Mutations in a nanobody modelled against a Bradyrhizobium DUF6894 protein

The site on the target, a DUF6894 domain-containing protein from Bradyrhizobium, posed a problem of mixed chemistry. Hydrophobic side chains on helix and strand lay beside charged residues and exposed backbone, so a binder had to cover nonpolar surface without leaving polar groups buried and unpaired. Structures and binding effects alike were model predictions, and experiments might show something different.

Target sequence: MRTYYFDMKDGVPARDRVGLAFASDADAIRHSELMAKQIRDRQPIGDVDRHIVIVDDLGKEIHRQAIYPGGV

Starting nanobody: QVQLQESGGGLVQAGGSLRLSCAASGIIGVVISMAWYRQTPGKQRERIAIIKLGGITQYVDSVKGRFTISRDDAKNTMYLQMNSLIPEDTAVYYCNLRVYRGGRFVEFWGRGTQVTVSS

Computed backbone of the complex, before any changes:
Amino acid sequence: MRTYYFDMKDGVPARDRVGLAFASDADAIRHSELMAKQIRDRQPIGDVDRHIVIVDDLGKEIHRQAIYPGGV
Amino acid sequence: QVQLQESGGGLVQAGGSLRLSCAASGIIGVVISMAWYRQTPGKQRERIAIIKLGGITQYVDSVKGRFTISRDDAKNTMYLQMNSLIPEDTAVYYCNLRVYRGGRFVEFWGRGTQVTVSS
Repeated sequence: MRTYYFDMKDGVPARDRVGLAFASDADAIRHSELMAKQIRDRQPIGDVDRHIVIVDDLGKEIHRQAIYPGGV
Repeated sequence: QVQLQESGGGLVQAGGSLRLSCAASGIIGVVISMAWYRQTPGKQRERIAIIKLGGITQYVDSVKGRFTISRDDAKNTMYLQMNSLIPEDTAVYYCNLRVYRGGRFVEFWGRGTQVTVSS
């Protein structure tokens, strides 16, 4: 289990200071996909440039999950 | 305005149980997670339980098996069932929401409720 942090790309990062535990990078990425879908389901129109940013517990950015991937 | 109101705290003997509630009102945006934190004097605030999207829960080891987080979406209320309490559980307990709003993640906090466990 490793800790991952889920932040938002919006010019001034809001840092997730506690994080969530997952067994792998792939599991953390799948969680960001669920977050994006939950946001789309409730706010179906939004900024196509918004991304959820995943950072591992060594400070490395491992993924950017588009909230509105169909708009790219 | 988002407001979080905790209740259910108090004085209880070791081995006892309490149920904390967090009633949320005025939410604008998408709730991403709900969590309980606690803080003892001289220590940093610690997240002890979280309920995430998809209903997935995580706990710190010190409360796992004794505490249960849950929610009632119809009432916008989150609960923490606290069983087998020990004096080390004495703290101020805070509820926390993480919300997607205005293209950002924003956190909201309650004022806290005191839990005191006597031996």

Residues were numbered sequentially along each chain, without an antibody scheme. Each step mutated the best design so far, called the reference, and was compared with it.

1. With leucine in place of Ile50 and phenylalanine in place of Tyr100, predicted binding was far worse, and the starting nanobody remained the reference. Ile50, in CDR2, had rested against target Leu20, and Tyr100, in CDR3, against target Met8, Ile39, Gln43 and Ile67. The variant could not be placed reliably, and the effects of altered branching and a missing hydroxyl could not be separated.

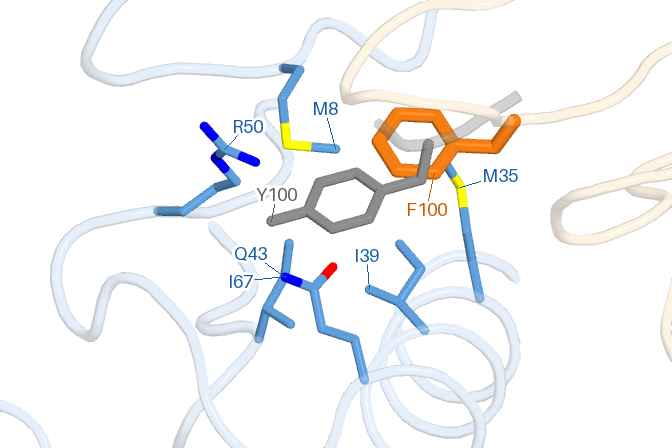
Phenylalanine (orange, new) in place of binder Tyr100 (gray, old), with target residues including Met8, Ile39 and Gln43 in blue. In every panel, a dashed line is a polar contact in that particular model; the text goes by what most predictions agree on, which may be fewer bonds.

2. Applied to the reference, isoleucine in place of Gln58 and tryptophan in place of Tyr100 were predicted to be highly detrimental and were dropped. Gln58, in CDR2, had hydrogen-bonded to the backbone of target Ala21, which an isoleucine side chain cannot do. Tryptophan may also have fitted poorly, but no dependable structure emerged to show this.

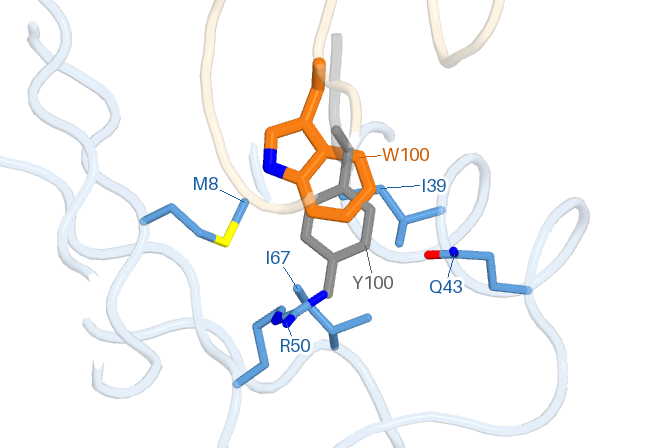
Tryptophan in place of binder Tyr100, with target Met8, Ile39, Gln43 and Ile67.

3. This step introduced phenylalanine in place of Leu53. Predicted affinity fell sharply, and the reference stood. The CDR2 leucine had nestled against Leu34, Met35 and Gln38 on the target helix. The variant's position was uncertain, but a rigid aromatic ring plausibly suited this surface less than a smaller aliphatic group.

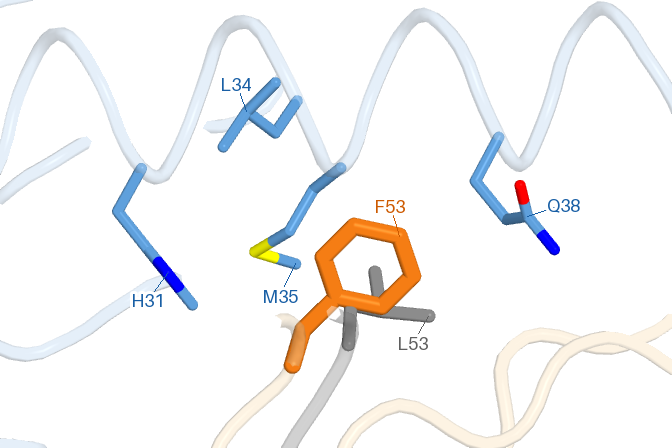
Phenylalanine in place of binder Leu53, with target Leu34, Met35 and Gln38.

4. Asparagine in place of Lys52 and tyrosine in place of Gln58 greatly weakened modelled binding and were not kept. Lys52, in CDR2, had lain against target Leu20 and His31. Asparagine offers less nonpolar reach, and tyrosine may have forfeited the bond to target Ala21, although without a reliable complex both explanations remained conjecture.

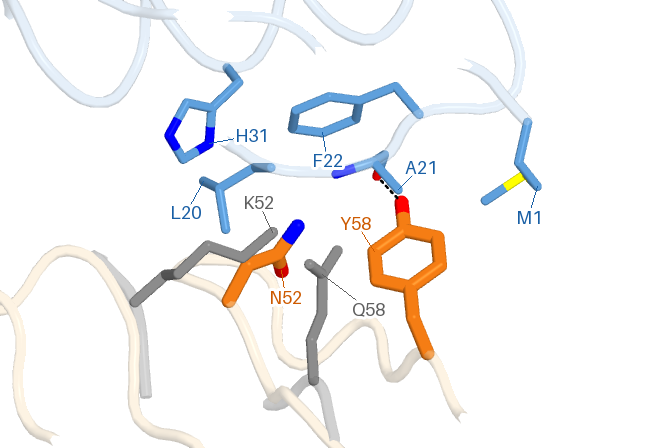
Asparagine and tyrosine in place of binder Lys52 and Gln58, with target Leu20, Ala21 and His31.

5. With lysine in place of Gly102 and leucine in place of Phe105, computed binding was much poorer, and both CDR3 mutations were discarded. Gly102 had made no lasting contact, whereas Phe105 had sat among target Phe6, Asp7, Met8, Met35 and Ile52. Losing the ring seemed a likely cost, but replacing glycine can also reshape a loop, and the variant had no trustworthy placement.

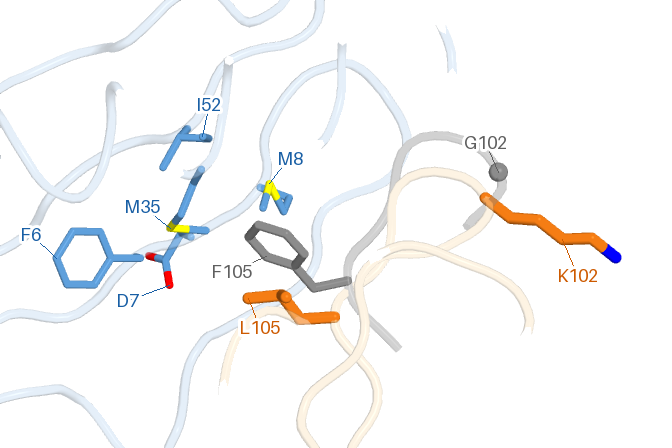
Lysine and leucine in place of binder Gly102 and Phe105, with target Phe6, Met8 and Met35.

6. In this binder, arginine in place of Lys52 and alanine in place of Gly54 were predicted to harm binding and were set aside. Gly54, in CDR2, had only grazed target Leu34. Arginine preserved the charge at position 52, so its bulkier tip or the loss of glycine's flexibility may have mattered. The binding geometry was unresolved.

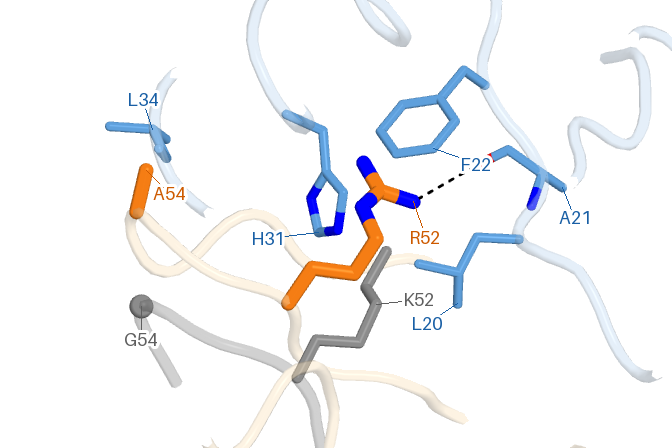
Arginine and alanine in place of binder Lys52 and Gly54, with target Leu20, His31 and Leu34.

7. The next mutation was serine in place of Arg104. Predicted affinity was roughly maintained, and the reference did not change. The CDR3 arginine had brushed target Met8 and Val12, while serine brushed only Met8. Neither length nor charge appeared to contribute much here.

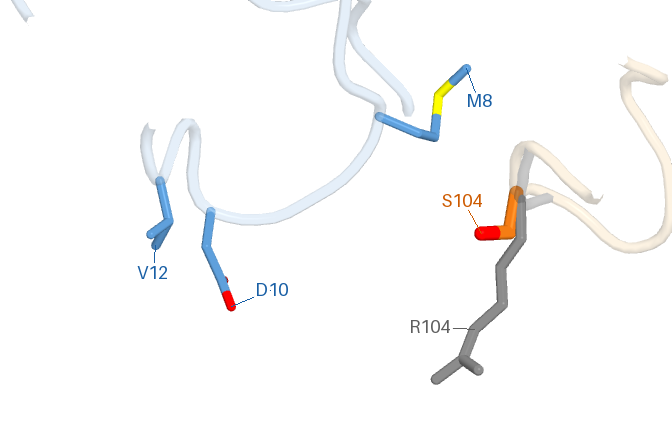
Serine in place of binder Arg104, with target Met8, Asp10 and Val12.

8. Valine in place of Ile50 and methionine in place of Gly54 improved predicted binding, giving a new reference. Valine kept only a faint contact with target Leu20, but methionine reached Asp27, Arg30 and His31 on the target helix. The nanobody also shifted: its Val30 exchanged target Arg42 and Gln43 for Met35, its Val31 backbone hydrogen-bonded to target Gln38, its Ser33 met target Leu20, and its Ile32 left target Ile39. The long, flexible methionine plausibly helped by covering more helix, although the step did not isolate it.

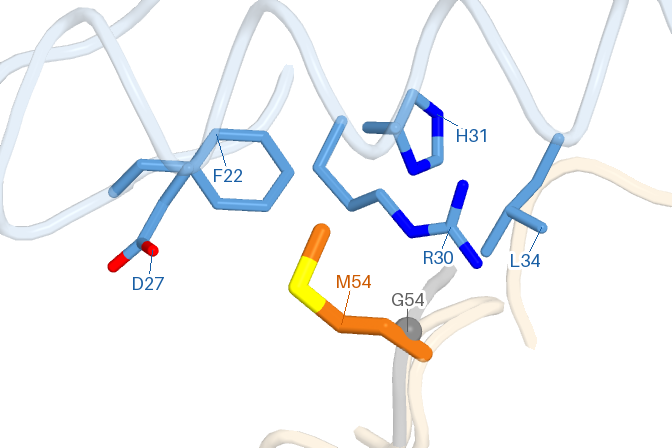
Methionine in place of binder Gly54, with the old binder laid onto the new pose beside target Asp27, Arg30 and His31.

9. With serine in place of Ile56, modelled binding was better, and the mutation was carried forward. The CDR2 isoleucine had skimmed target Asp27, and serine made no persistent contact. Elsewhere, binder Arg47, in the framework, and Gln58 regained hydrogen bonds to the backbone of target Gly19 and Ala21, respectively, while Gln58 left target Met1 to lie against Ala21. A small polar residue may have let this region settle against the strand.

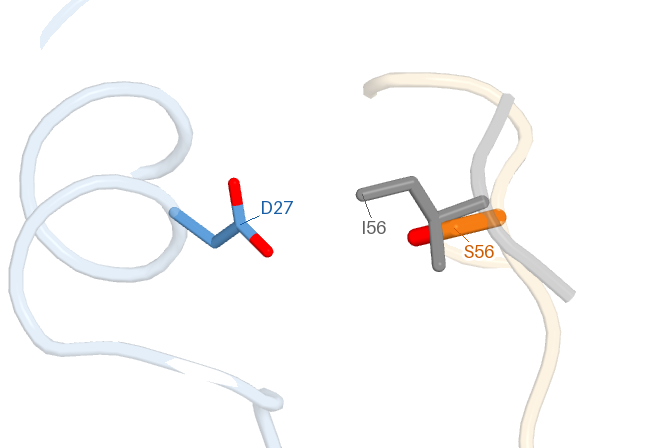
Serine in place of binder Ile56, with target Asp27.

10. Applied together, glycine in place of Val31 and valine in place of Gln58 were predicted to be very damaging and were not retained. Position 31, in CDR1, lost its backbone hydrogen bond to target Gln38, perhaps because glycine loosened the loop. Val58 touched target Met1 and Ala21 but could not reproduce the glutamine's hydrogen bond. Either loss could have contributed.

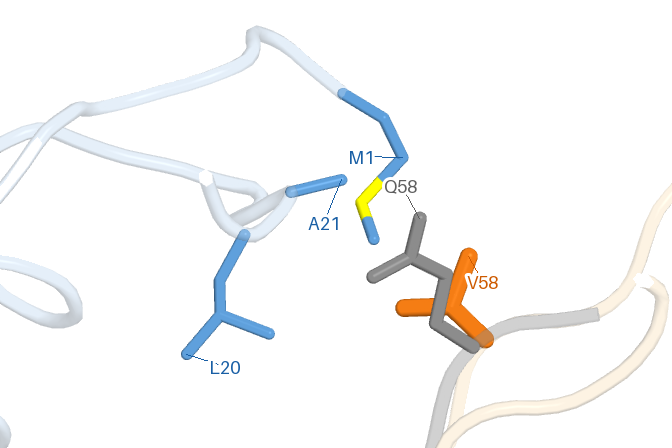
Valine in place of binder Gln58, with target Met1, Leu20 and Ala21.

11. This step put tyrosine in place of Phe105. Computed affinity worsened greatly, so phenylalanine stayed. In the reference, the ring now lay against target Met8, Ala14, Arg15 and Asp16, whereas the variant could not be positioned with confidence. The only addition was a hydroxyl, which may have been costly to accommodate or to strip of water.

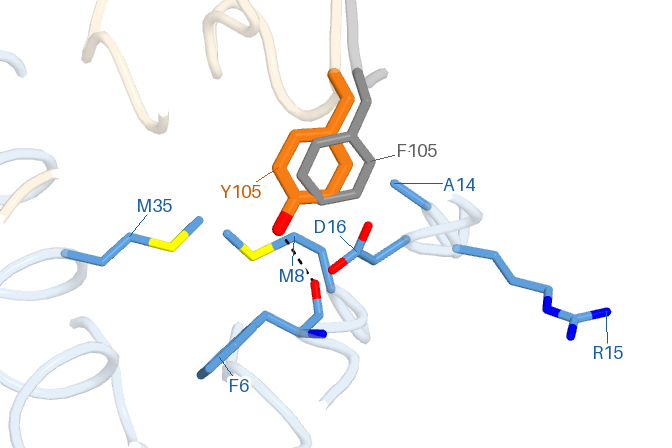
Tyrosine in place of binder Phe105, with target Met8, Ala14, Arg15 and Asp16.

12. Isoleucine in place of Val31 and serine in place of Glu107 strengthened predicted binding, and both entered the reference. Ile31 kept the backbone hydrogen bond to target Gln38, and position 107, in CDR3, had no stable contact before or after. The contacts did not explain the gain.

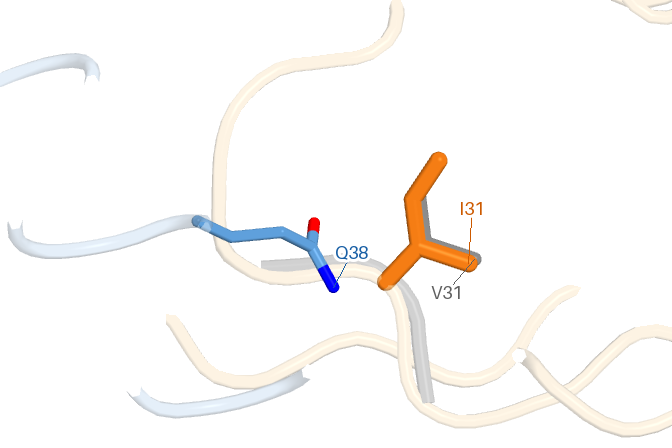
Isoleucine in place of binder Val31, with target Gln38.

13. With glycine in place of Met54 and tyrosine in place of Phe105, binding was expected to be far weaker, and the reference held. Methionine had covered target Phe22, Asp27 and Arg30, while glycine scarcely reached target Leu34. Tyr105 hydrogen-bonded to the backbone of target Phe6 and traded target Met8 and Ala14 for Met35. Binder Ile31 also lost its bond to target Gln38. The new contacts apparently did not repay the losses.

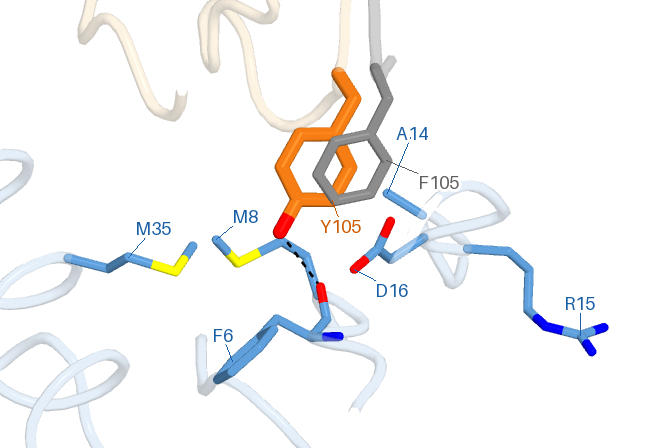
Tyrosine in place of binder Phe105, with target Phe6, Met8 and Met35.

14. Applied to the reference, glutamate in place of Ser33 was predicted to be strongly detrimental and was rejected. The CDR1 serine had sat against target Leu20, which glutamate hardly touched. The nanobody shifted, separating its Val30, Ile31 and Leu53 from target Met35, the Gln38 hydrogen bond and His31, respectively, despite gains elsewhere. A larger, charged group was probably ill suited to the nonpolar surface of Leu20.

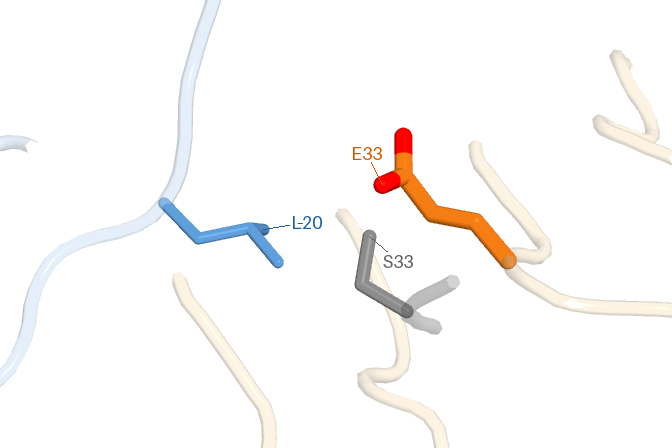
Glutamate in place of binder Ser33, with target Leu20.

15. This step combined glutamine in place of Arg101 with tyrosine in place of Phe105. Predicted affinity declined, and neither was kept. Neither residue at CDR3 position 101 engaged the target steadily. Tyr105 again bonded to the backbone of target Phe6, this time retaining Met8 but still losing Ala14. Binder Val30 and Lys52 came away from target Met35 and Leu20, respectively, which may have outweighed that bond.

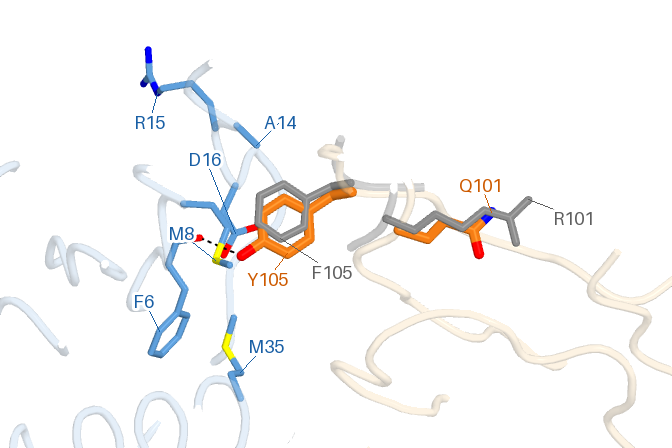
Glutamine and tyrosine in place of binder Arg101 and Phe105, with target Phe6, Met8 and Asp16.

16. Isoleucine in place of Val50 and tyrosine in place of Phe105 severely weakened modelled binding, leaving the reference unchanged. Isoleucine, like valine, only grazed target Leu20. Tyr105 made the same contacts as in step 13, while CDR1 lost its packing against target Met35 and Leu20 and its hydrogen bond to Gln38. Step 11 made tyrosine the likelier cause, without clearing isoleucine.

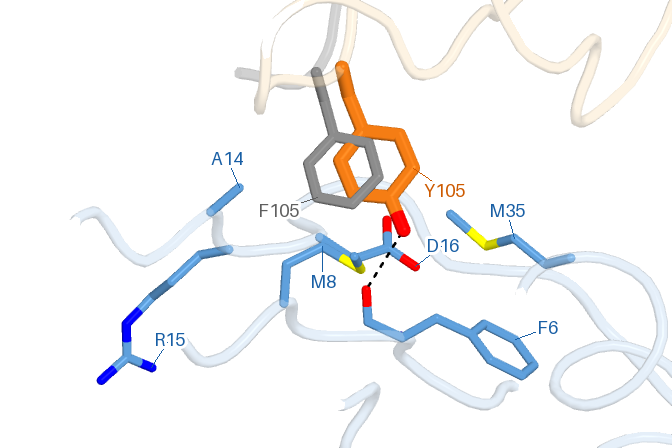
Tyrosine in place of binder Phe105, with target Phe6, Arg15, Asp16 and Met35.

17. With histidine in place of Leu53 and glutamine in place of Gly103, predicted binding was far worse, and both were discarded. Leu53 had lain across target His31, Leu34 and Met35, and Gly103 had lightly touched target Val12 and Ala14. Histidine may have been too polar for that patch, or glutamine may have strained CDR3, but no reliable complex was available to distinguish these possibilities.

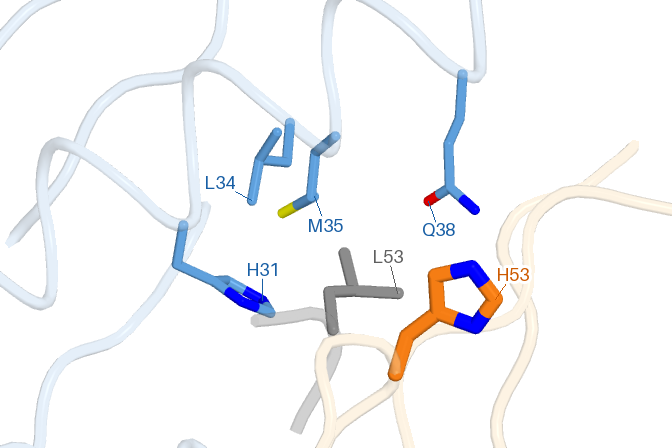
Histidine in place of binder Leu53, with target His31, Leu34 and Met35.

The best design was the reference from step 12, carrying Ile31, Val50, Met54, Ser56 and Ser107. It was predicted to bind far better than the starting nanobody, and its interface was modelled with confidence.

Final sequence: QVQLQESGGGLVQAGGSLRLSCAASGIIGVIISMAWYRQTPGKQRERIAVIKLMGSTQYVDSVKGRFTISRDDAKNTMYLQMNSLIPEDTAVYYCNLRVYRGGRFVSFWGRGTQVTVSS

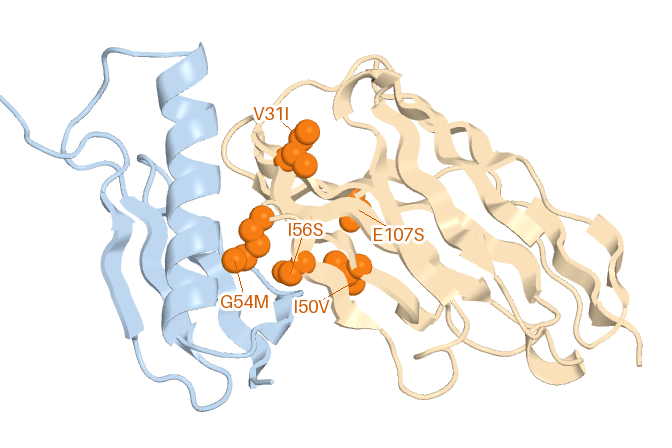
The whole final complex, with the target pale blue, the binder pale orange and side chains that differ from the start as orange spheres.

The predictions favored aliphatic or flexible nonpolar side chains along the target helix. Binder Val30, Ile32 and Leu53 gathered around target Met35, Met54 reached target Phe22, Asp27 and Arg30, and the Ile31 backbone bonded to target Gln38. Along the neighboring strand and loop, they favored long hydrogen-bonding side chains, with binder Arg47 engaging the backbone of target Gly19 and binder Lys52 and Gln58 that of target Ala21. Small, uncharged serine suited binder positions 33 and 56. In CDR3, Arg98 formed a salt bridge with target Asp16, Tyr100 hydrogen-bonded to target Asp10, and both Tyr100 and Phe105 covered target Met8.

The clearest choices to avoid, each disfavored on its own in the predictions, were phenylalanine at binder position 53, glutamate at 33 and tyrosine at 105. Replacements of Lys52, Gln58 and Tyr100 also fared poorly, but only paired mutations were tried. Every variant with Tyr105 was predicted to bind less well than its reference, even when that residue gained a hydrogen bond, suggesting that a new polar contact was worth less here than the packing already in place.